User: The target is a bacterial transketolase-like pyrimidine-binding domain-containing protein: MRNAFSKTLTRLAKQNKNLILLTGDLGYTVFEDFLKTHPHRFINMGVAEANMMGVACGLSMQGFIPVVYSIATFATMRGFEQIRTDICVHNANVKIVGTGGGLSYGHAGSTHHALEDIAIMRCLPNMTIICPSDPVQAEMVTEQMIIHKGPVYLRLGKRGEPVIYKKTSKFKIGKGIVLRNGKKAAIIATGNLVHNALLSSTKLEGYGINLTVIDMPTVKPLDKKLVLQLVQRHEFIFTLEEHSIIGGLGSAVAEVIAENPIKKILYFHRFGIPDIFIAKAGSQEFLRKKYNLTPEKISRNIIKLINV

The starting design is a 74-residue minibinder: GRSDLEEIERIIRENLRDPELAEELIRAVRQVTSAEGMARVLGEVMRRAARRGRDYYEAFGRIFRIFLERLERR

Modelled complex:
Amino acid sequence: MRNAFSKTLTRLAKQNKNLILLTGDLGYTVFEDFLKTHPHRFINMGVAEANMMGVACGLSMQGFIPVVYSIATFATMRGFEQIRTDICVHNANVKIVGTGGGLSYGHAGSTHHALEDIAIMRCLPNMTIICPSDPVQAEMVTEQMIIHKGPVYLRLGKRGEPVIYKKTSKFKIGKGIVLRNGKKAAIIATGNLVHNALLSSTKLEGYGINLTVIDMPTVKPLDKKLVLQLVQRHEFIFTLEEHSIIGGLGSAVAEVIAENPIKKILYFHRFGIPDIFIAKAGSQEFLRKKYNLTPEKISRNIIKLINV
Amino acid sequence: GRSDLEEIERIIRENLRDPELAEELIRAVRQVTSAEGMARVLGEVMRRAARRGRDYYEAFGRIFRIFLERLERR
């Protein structure tokens, strides 16, 4: 996802002289072509994400489109006060890009595990939150993010994500995407675990379970209409995110379910990181296995929960 | 040109009421040779002034635009 984002942003900056890229002492290899092509519009602010957010807010007041790039934990947590008070209060046209969302930085340890970033950003008025699932969707999301007026949090993985979409695919902010139609049970996934939801659905076919699979790239504003349609058509609703089960996609879906009249028995379960700190570093795949986020573990747990 | 730097200094004096901080910023701006350097200087003054009003942000955005356009020779 990072390379698709960087390539797209470099291309868009040729067409829009108001695009400014700000980084927190990182991204030189990722943005090598941007730096070569737009040397005066690549700005390393150092390890100073709070100052970076304030500067971005000021630039946006003069018609720039500041794109602030850092590691997801740093981008969302170090500058949170400035994001809230400067950017969101003013509805500033600032794009905040967090790389390595969820467990993407596995071995770097808990300081780099972005497990709360969606939760803290989701509570902010005016914030739009987008979690692309693959490099093809990351290109489309980047294009729509730059057109969009107002603050955006873009949550990226790192690299090596499986391709799900074709270049002819469509993306619209605020709309979910039906990847598979099933019955009885549905899974709503976001970001870098959408592929695992698809693989889980394939495994479940071998057990006679036809799982509906939704890609929900926009966590805020949530596609509430689609969620309510899924609730009406299914007995079981699952969510899947590489994030804490608290405050993210699963919480957003649960809010829709709880605030709307439902005249049936509905089972709801969230797949994500439990309400704990991850004490030990490990690869992303190791940590996904430990916390039941692999296709094998997801499918096994769905079988248990359905009690088919 | 020289008129661009004079406009930047005027914006600084009009928008920072602490004359010592304003003169410190003007001295720093005179040493800046890059858009990155300007953004860092503005960020540091923003932190020290502890101001978050809309007019304050607009002034710093104007300074950056003047400086960036000078570098790009538009």
């Amino acid at each position: 996802m990072r390379n698709a984002f960087s390539k797209t942003l470099t291309r868009l900056a040729k067409q829009n002289k108001n695009l400014i890229l700000l980084t927190g002492d990182l991204g030189y290899t990722v943005f090598e072509d941007f730096l070569k092509t737009h040397p005066h519009r690549f700005i390393n602010m150092g390890v100073a994400e709070a100052n970076m957010m304030g500067v971005a807010c000021g630039l946006s007041m003069q018609g720039f489109i500041p794109v602030v790039y850092s590691i997801a934990t740093f981008a969302t947590m170090r500058g949170f006060e400035q994001i809230r008070t400067d950017i969101c209060v003013h509805n500033a046209n600032v794009k905040i890009v967090g790389t390595g969302g969820g467990l993407s930085y596995g071995h770097a340890g808990s300081t780099h595990h972005a497990l709360e970033d969606i939760a803290i950003m989701r509570c902010l008025p005016n914030m739009t939150i987008i979690c692309p699932s693959d490099p093809v969707q990351a290109e489309m999301v980047t294009e729509q993010m730059i057109i969009h007026k107002g603050p955006v949090y873009l949550r990226l993985g790192k690299r090596g994500e499986p391709v799900i979409y074709k270049k002819t695919s469509k993306f619209k902010i605020g709309k979910g995407i039906v990847l598979r139609n099933g019955k009885k049970a549905a899974i709503i996934a976001t970001g870098n675990l959408v592929h695992n939801a698809l693989l889980s659905s394939t495994k479940l076919e071998g057990y006679g379970i036809n799982l509906t699979v939704i890609d929900m790239p926009t966590v805020k504003p949530l596609d509430k209409k689609l969620v309510l349609q899924l609730v009406q058509r299914h007995e079981f609703i699952f969510t899947l995110e590489e994030h804490s089960i608290i405050g993210g996609l699963g919480s957003a879906v649960a809010e829709v379910i709880a605030e709307n009249p439902i005249k049936k028995i509905l089972y709801f379960h969230r797949f994500g990181i439990p309400d704990i700190f991850i004490a030990k570093a490990g690869s992303q795949e190791f940590l996904r296995k430990k916390y039941n986020l692999t296709p094998e573990k997801i499918s096994r747990n769905i079988i248990k929960l359905i009690n088919v | 040109g020289r008129s661009d730097l004079e406009e930047i200094e005027r914006i600084i004096r009009e928008n920072l009421r602490d004359p010592e901080l304003a003169e410190e910023l003007i001295r720093a701006v005179r040493q800046v040779t890059s858009a990155e350097g300007m953004a860092r200087v503005l960020g540091e003054v923003m932190r020290r002034a502890a101001r978050r009003g809309r007019d304050y942000y607009e002034a710093f955005g104007r300074i950056f635009r003047i400086f960036l356009e000078r570098l790009e020779r538009r």

How does it sit?

Expert: All structures and binding effects here are inferred by computation, not measured. The binder's third helix lies along target H40, I43, N44, M45, G54 and V55. Its fourth helix covers target G58, L59, M61, Q62 and F64. Between them, binder R52 forms salt bridges with target E81 and D86.

User: Do the binder substitutions E36D and Y57R weaken the interaction?

Expert: Yes, they are predicted to weaken it. The shorter D36 keeps its hydrogen bond to the target N44 backbone but stops packing against that residue. R57 trades a hydrogen bond with target D86 for a salt bridge and loses target G54 and M61. Lost packing at either position may outweigh the new charge pair.

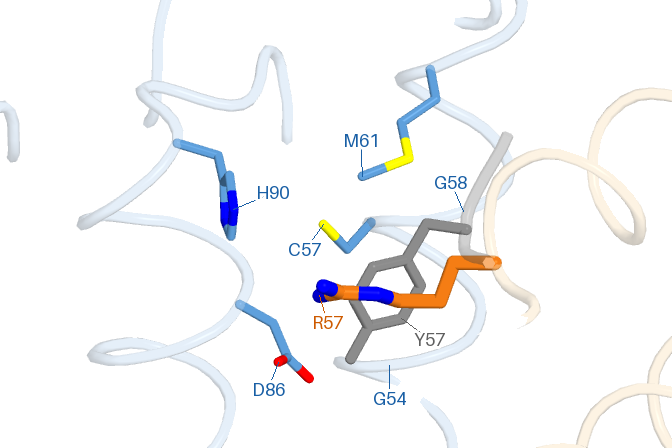
Y57R, with the old side chain gray, the new one orange, and target residues including G54, M61 and D86 blue. The close-ups each come from a single predicted structure, whose polar contacts are dashed; only those that persist from model to model count as bonds in the text.

User: Say whether M46F with G61N raises binding.

Expert: It doesn't; predicted binding falls sharply. Originally, M46 rests on target G54 and V55, while G61 grazes target G58, L59, Q62 and F64. The variant cannot be placed reliably, so crowding by either larger residue is only a guess.

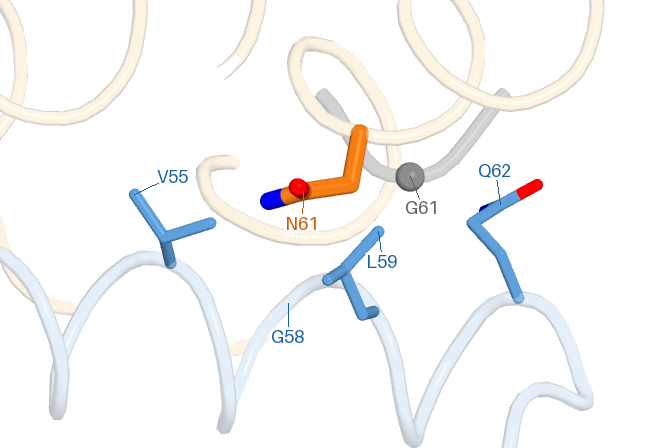
G61N with target V55, G58, L59 and Q62.

User: Would L68E make a stronger or weaker candidate?

Expert: Weaker, the predictions suggest. Leucine packs against target H40 and F64, whereas glutamate only brushes the latter. The salt bridge from binder E72 to target R41 also goes. A charge probably suits this aromatic patch poorly.

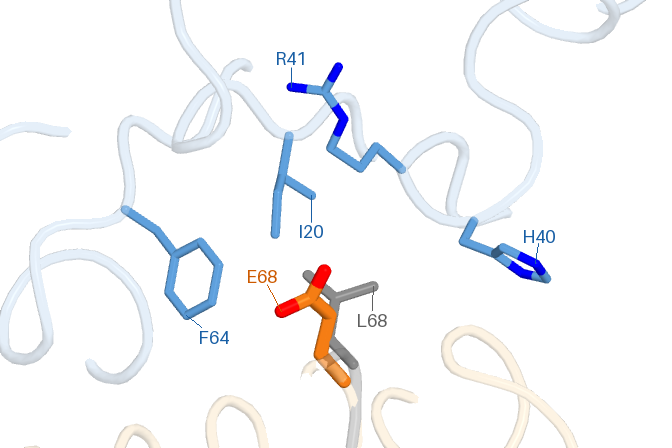
L68E with target I20, H40, R41 and F64.

User: Do A39Y and R52Y weaken the interaction?

Expert: Yes, the computed loss is large. Binder position 39 exchanges packing on target I43 for a hydrogen bond to target H40, and Y52 loses both of arginine's salt bridges. Binder E36 also lets go of target I43 and N44. Added bulk, lost charge or both could be responsible.

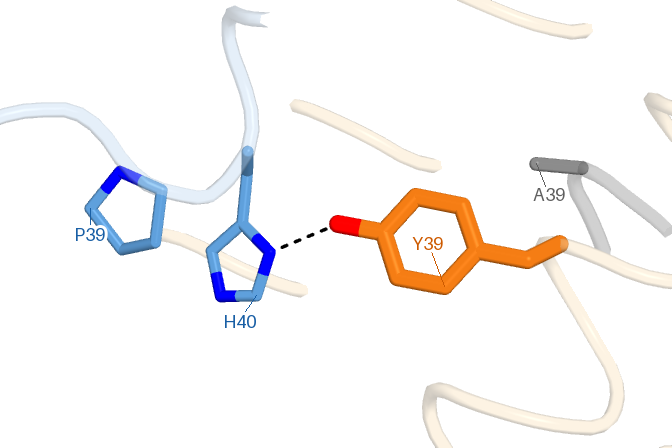
A39Y with target P39 and H40, the old binder overlaid on the new pose.

User: Does binder F64V raise binding?

Expert: No, it greatly lowers predicted binding. The ring spans target I43, L59 and F64, but valine reaches only L59. It appears too small to cover this hydrophobic patch.

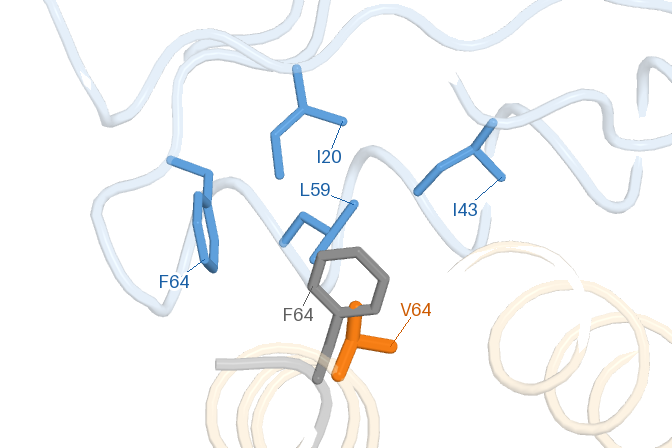
Binder F64V with target I20, I43, L59 and F64.

User: Would a design with E36M and R40Q be stronger or weaker?

Expert: Weaker, by prediction. M36 still lies against target I43 and N44, but the hydrogen bond to the N44 backbone is gone. Q40 keeps its own bond to that backbone but leaves target M45. Either loss could matter.

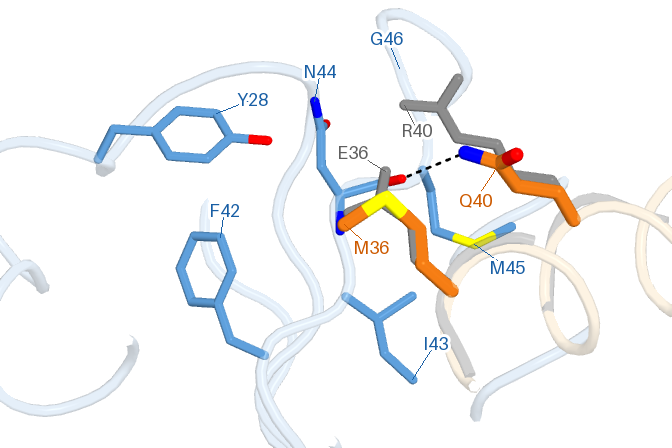
E36M and R40Q with target residues including I43, N44 and M45.

User: Does Y57F weaken the interaction?

Expert: No, the modelled interaction tightens, and this design replaces the start as the running best. The ring gives up its hydrogen bond to target D86, keeps its packing and adds target H90. Binder R47 also meets target N51. The site seems to value the ring over the hydroxyl, which can be costly to strip of water.

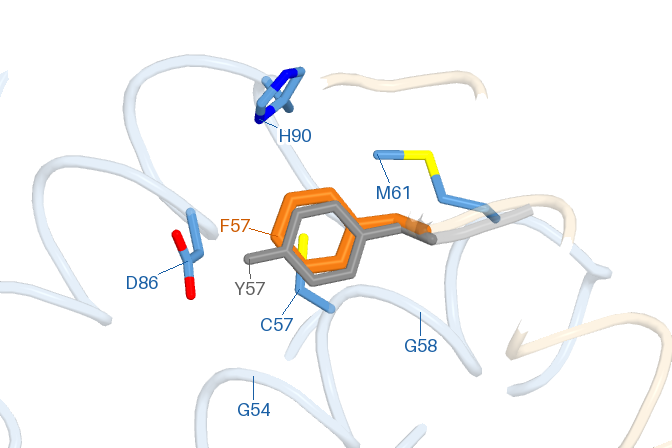
Y57F with target G54, C57, G58, M61, D86 and H90.

User: Say whether adding R47Q and G61S raises binding.

Expert: It doesn't; computed binding drops steeply. Q47 still touches target N51. S61 gains hydrogen bonds to the backbone of target L59 and Q62, but binder F57 loses target G54, and binder E58 loses its bond to target Q62. A side chain at 61 may nudge the helix away, though the pair does not isolate this.

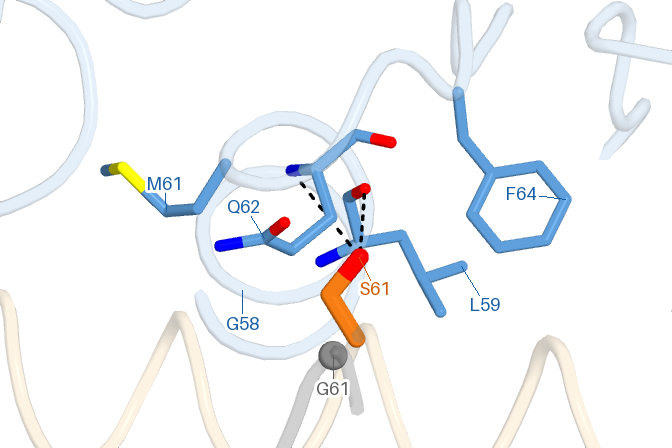
G61S with target G58, L59, M61, Q62 and F64.

User: Is E36A a stronger or weaker candidate?

Expert: Much weaker, according to the predictions. Alanine scarcely reaches target I43 and N44 and cannot make glutamate's hydrogen bond to the N44 backbone. Both reach and polarity seem useful here.

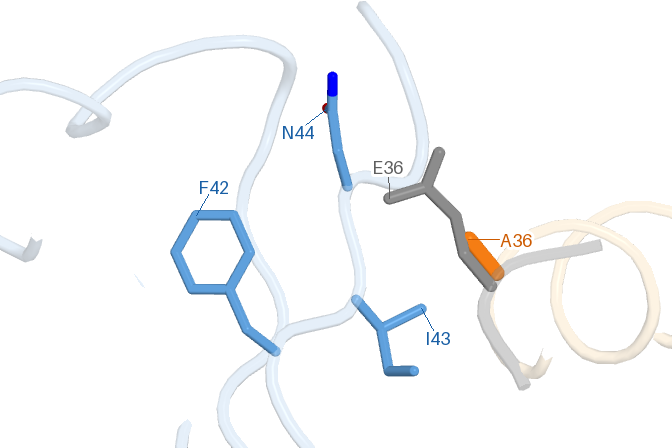
E36A with target F42, I43 and N44.

User: Do A35R and G53H weaken the interaction?

Expert: Yes, weaker binding is expected. R35 keeps target H40 and adds target I43, while binder E36 and A39 lose I43, and E36 loses its bond to target N44. H53, like glycine, only skims target H90. Arginine may displace its neighbours, though histidine could contribute.

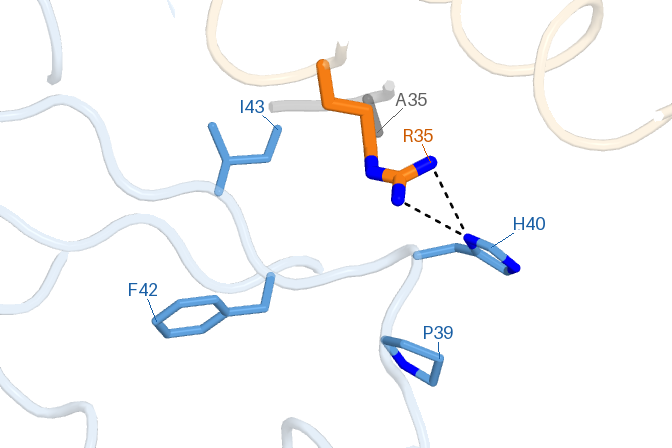
A35R with target P39, H40, F42 and I43.

User: Say whether R54I raises binding.

Expert: It doesn't; predicted binding is far lower. In the running best, R54 lies against target M61 and H90 and hydrogen-bonds to the H90 backbone. Isoleucine makes no lasting contact, and binder R52 loses its salt bridge to target D86. The long, polar arginine probably anchors this region.

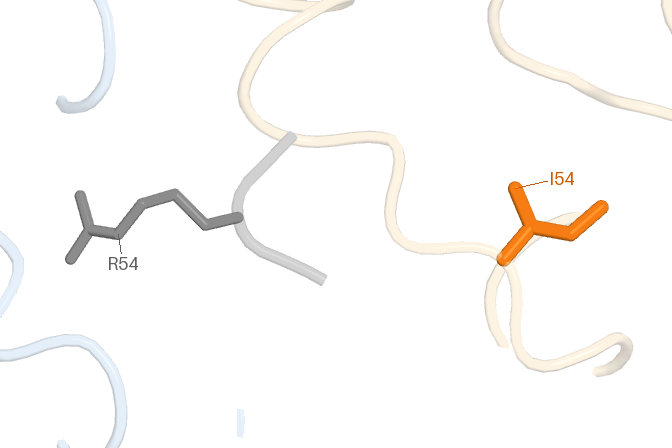
R54I, with the old binder overlaid on the new pose and no target residue near enough to draw.

User: Would A35S with G53S be stronger or weaker?

Expert: Stronger, the predictions suggest, and both join Y57F in the running best. S35 keeps alanine's packing on target H40 and adds a hydrogen bond to its backbone. S53 still only grazes target H90. The new bond is a plausible cause, but neither substitution is tried alone.

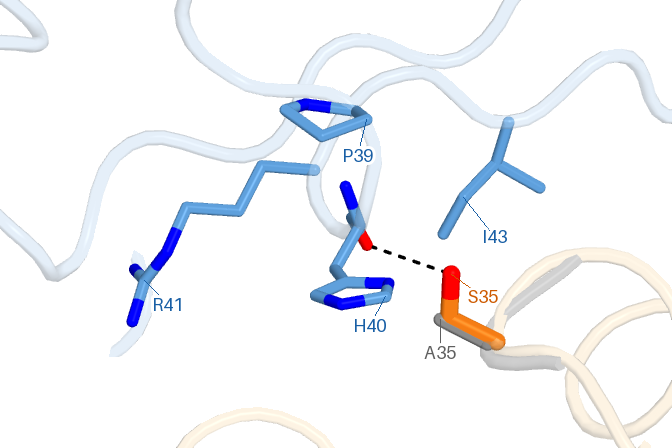
A35S with target P39, H40, R41 and I43.

User: Does S35V weaken the interaction?

Expert: Yes, the modelled interaction weakens. Valine touches target I43 instead of H40 and has no hydroxyl for the backbone bond. Binder E72 also loses target R41. This fits a preference for a small hydrogen-bond donor at 35.

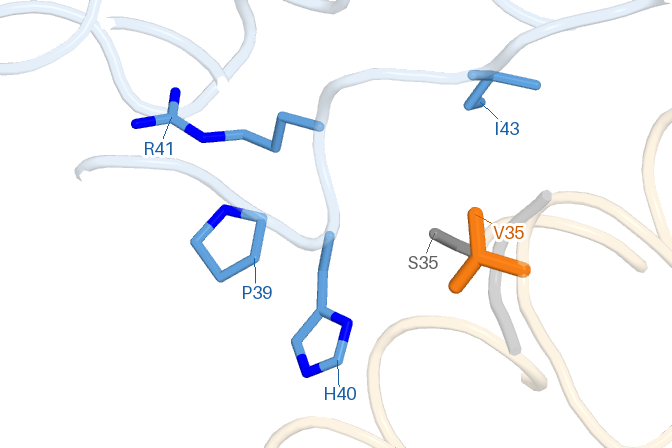
S35V with target P39, H40, R41 and I43.

User: Does Y56F raise binding?

Expert: No, predicted binding is about flat, so Y56 stays. Neither ring holds a steady target contact, which may explain the tolerance, although binder R52 loses its salt bridge to target E81.

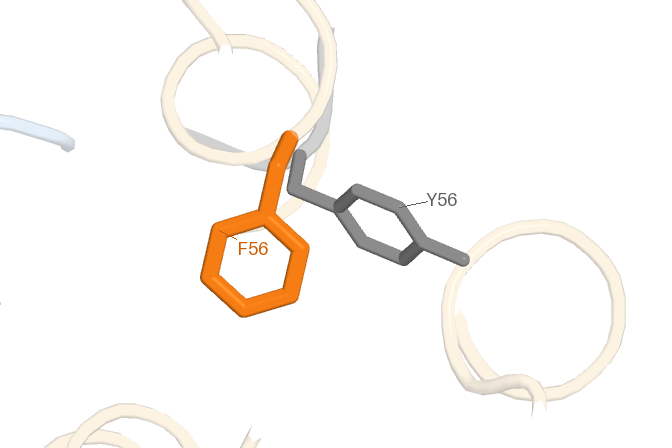
Y56F, with no target residue near enough to draw.

User: Would E58R be stronger or weaker?

Expert: Neither; it is predicted to be roughly equivalent, and E58 stays. Both residues pack against target M61 and bond to target Q62 through their own backbone, so charge seems to matter little.

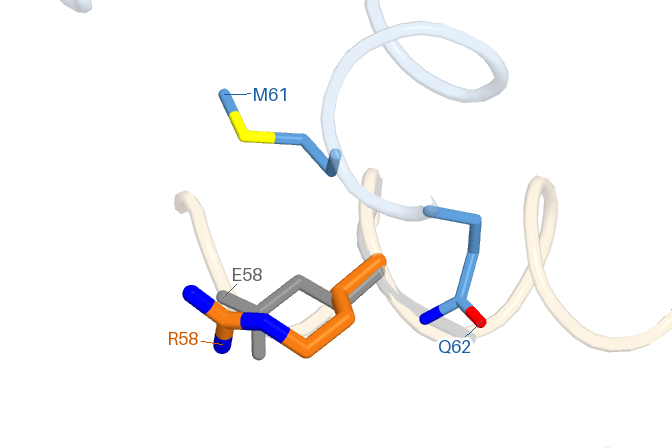
E58R with target M61 and Q62.

User: Does L42G weaken the interaction?

Expert: Yes, severely, by prediction. Leucine only brushes target V55 and glycine makes no stable contact, so direct contacts hardly explain the size of the loss. Glycine may destabilize the helix or the binder's core.

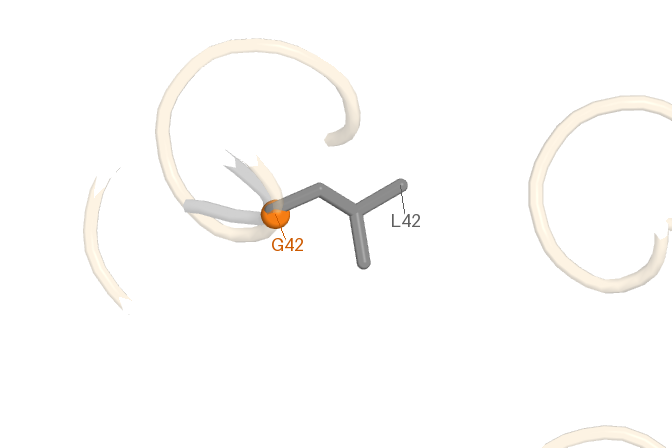
L42G, with no target residue near enough to draw.

User: Which design is best overall?

Expert: The one carrying A35S, G53S and Y57F, predicted to bind far better than the start: GRSDLEEIERIIRENLRDPELAEELIRAVRQVTSSEGMARVLGEVMRRAARRSRDYFEAFGRIFRIFLERLERR

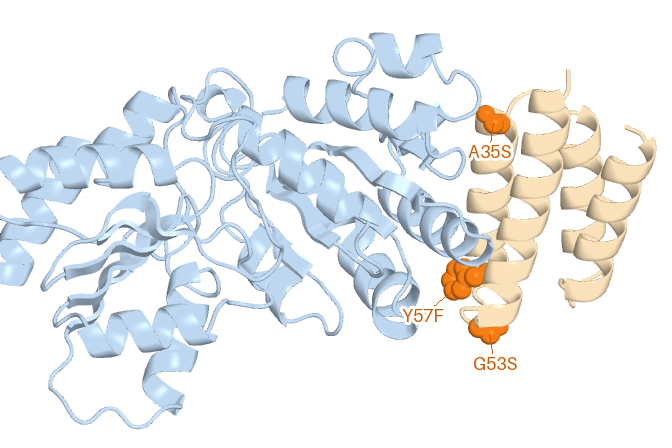
The final complex, with the target pale blue, the binder pale orange and the changed side chains as orange spheres.

User: What does this target want from a binder?

Expert: The predictions favor hydrophobic packing from the fourth helix: binder F57 against target G54, C57, G58 and H90, a large ring at binder 64 across target I43, L59 and F64, and leucine at binder 68 beside target H40.

They also favor polar anchors. Binder S35 bonds to the backbone of target H40, binder E36 and R40 to that of target N44, and binder R54 to that of target H90, while binder R52 pairs with target E81 and D86.

On the binder, they disfavor shrinking 36 or 64, valine at 35, glycine at 42, isoleucine at 54 and glutamate at 68. Bulky residues at 35 or 39 and enlarging G61 also look risky, though that evidence comes from paired substitutions.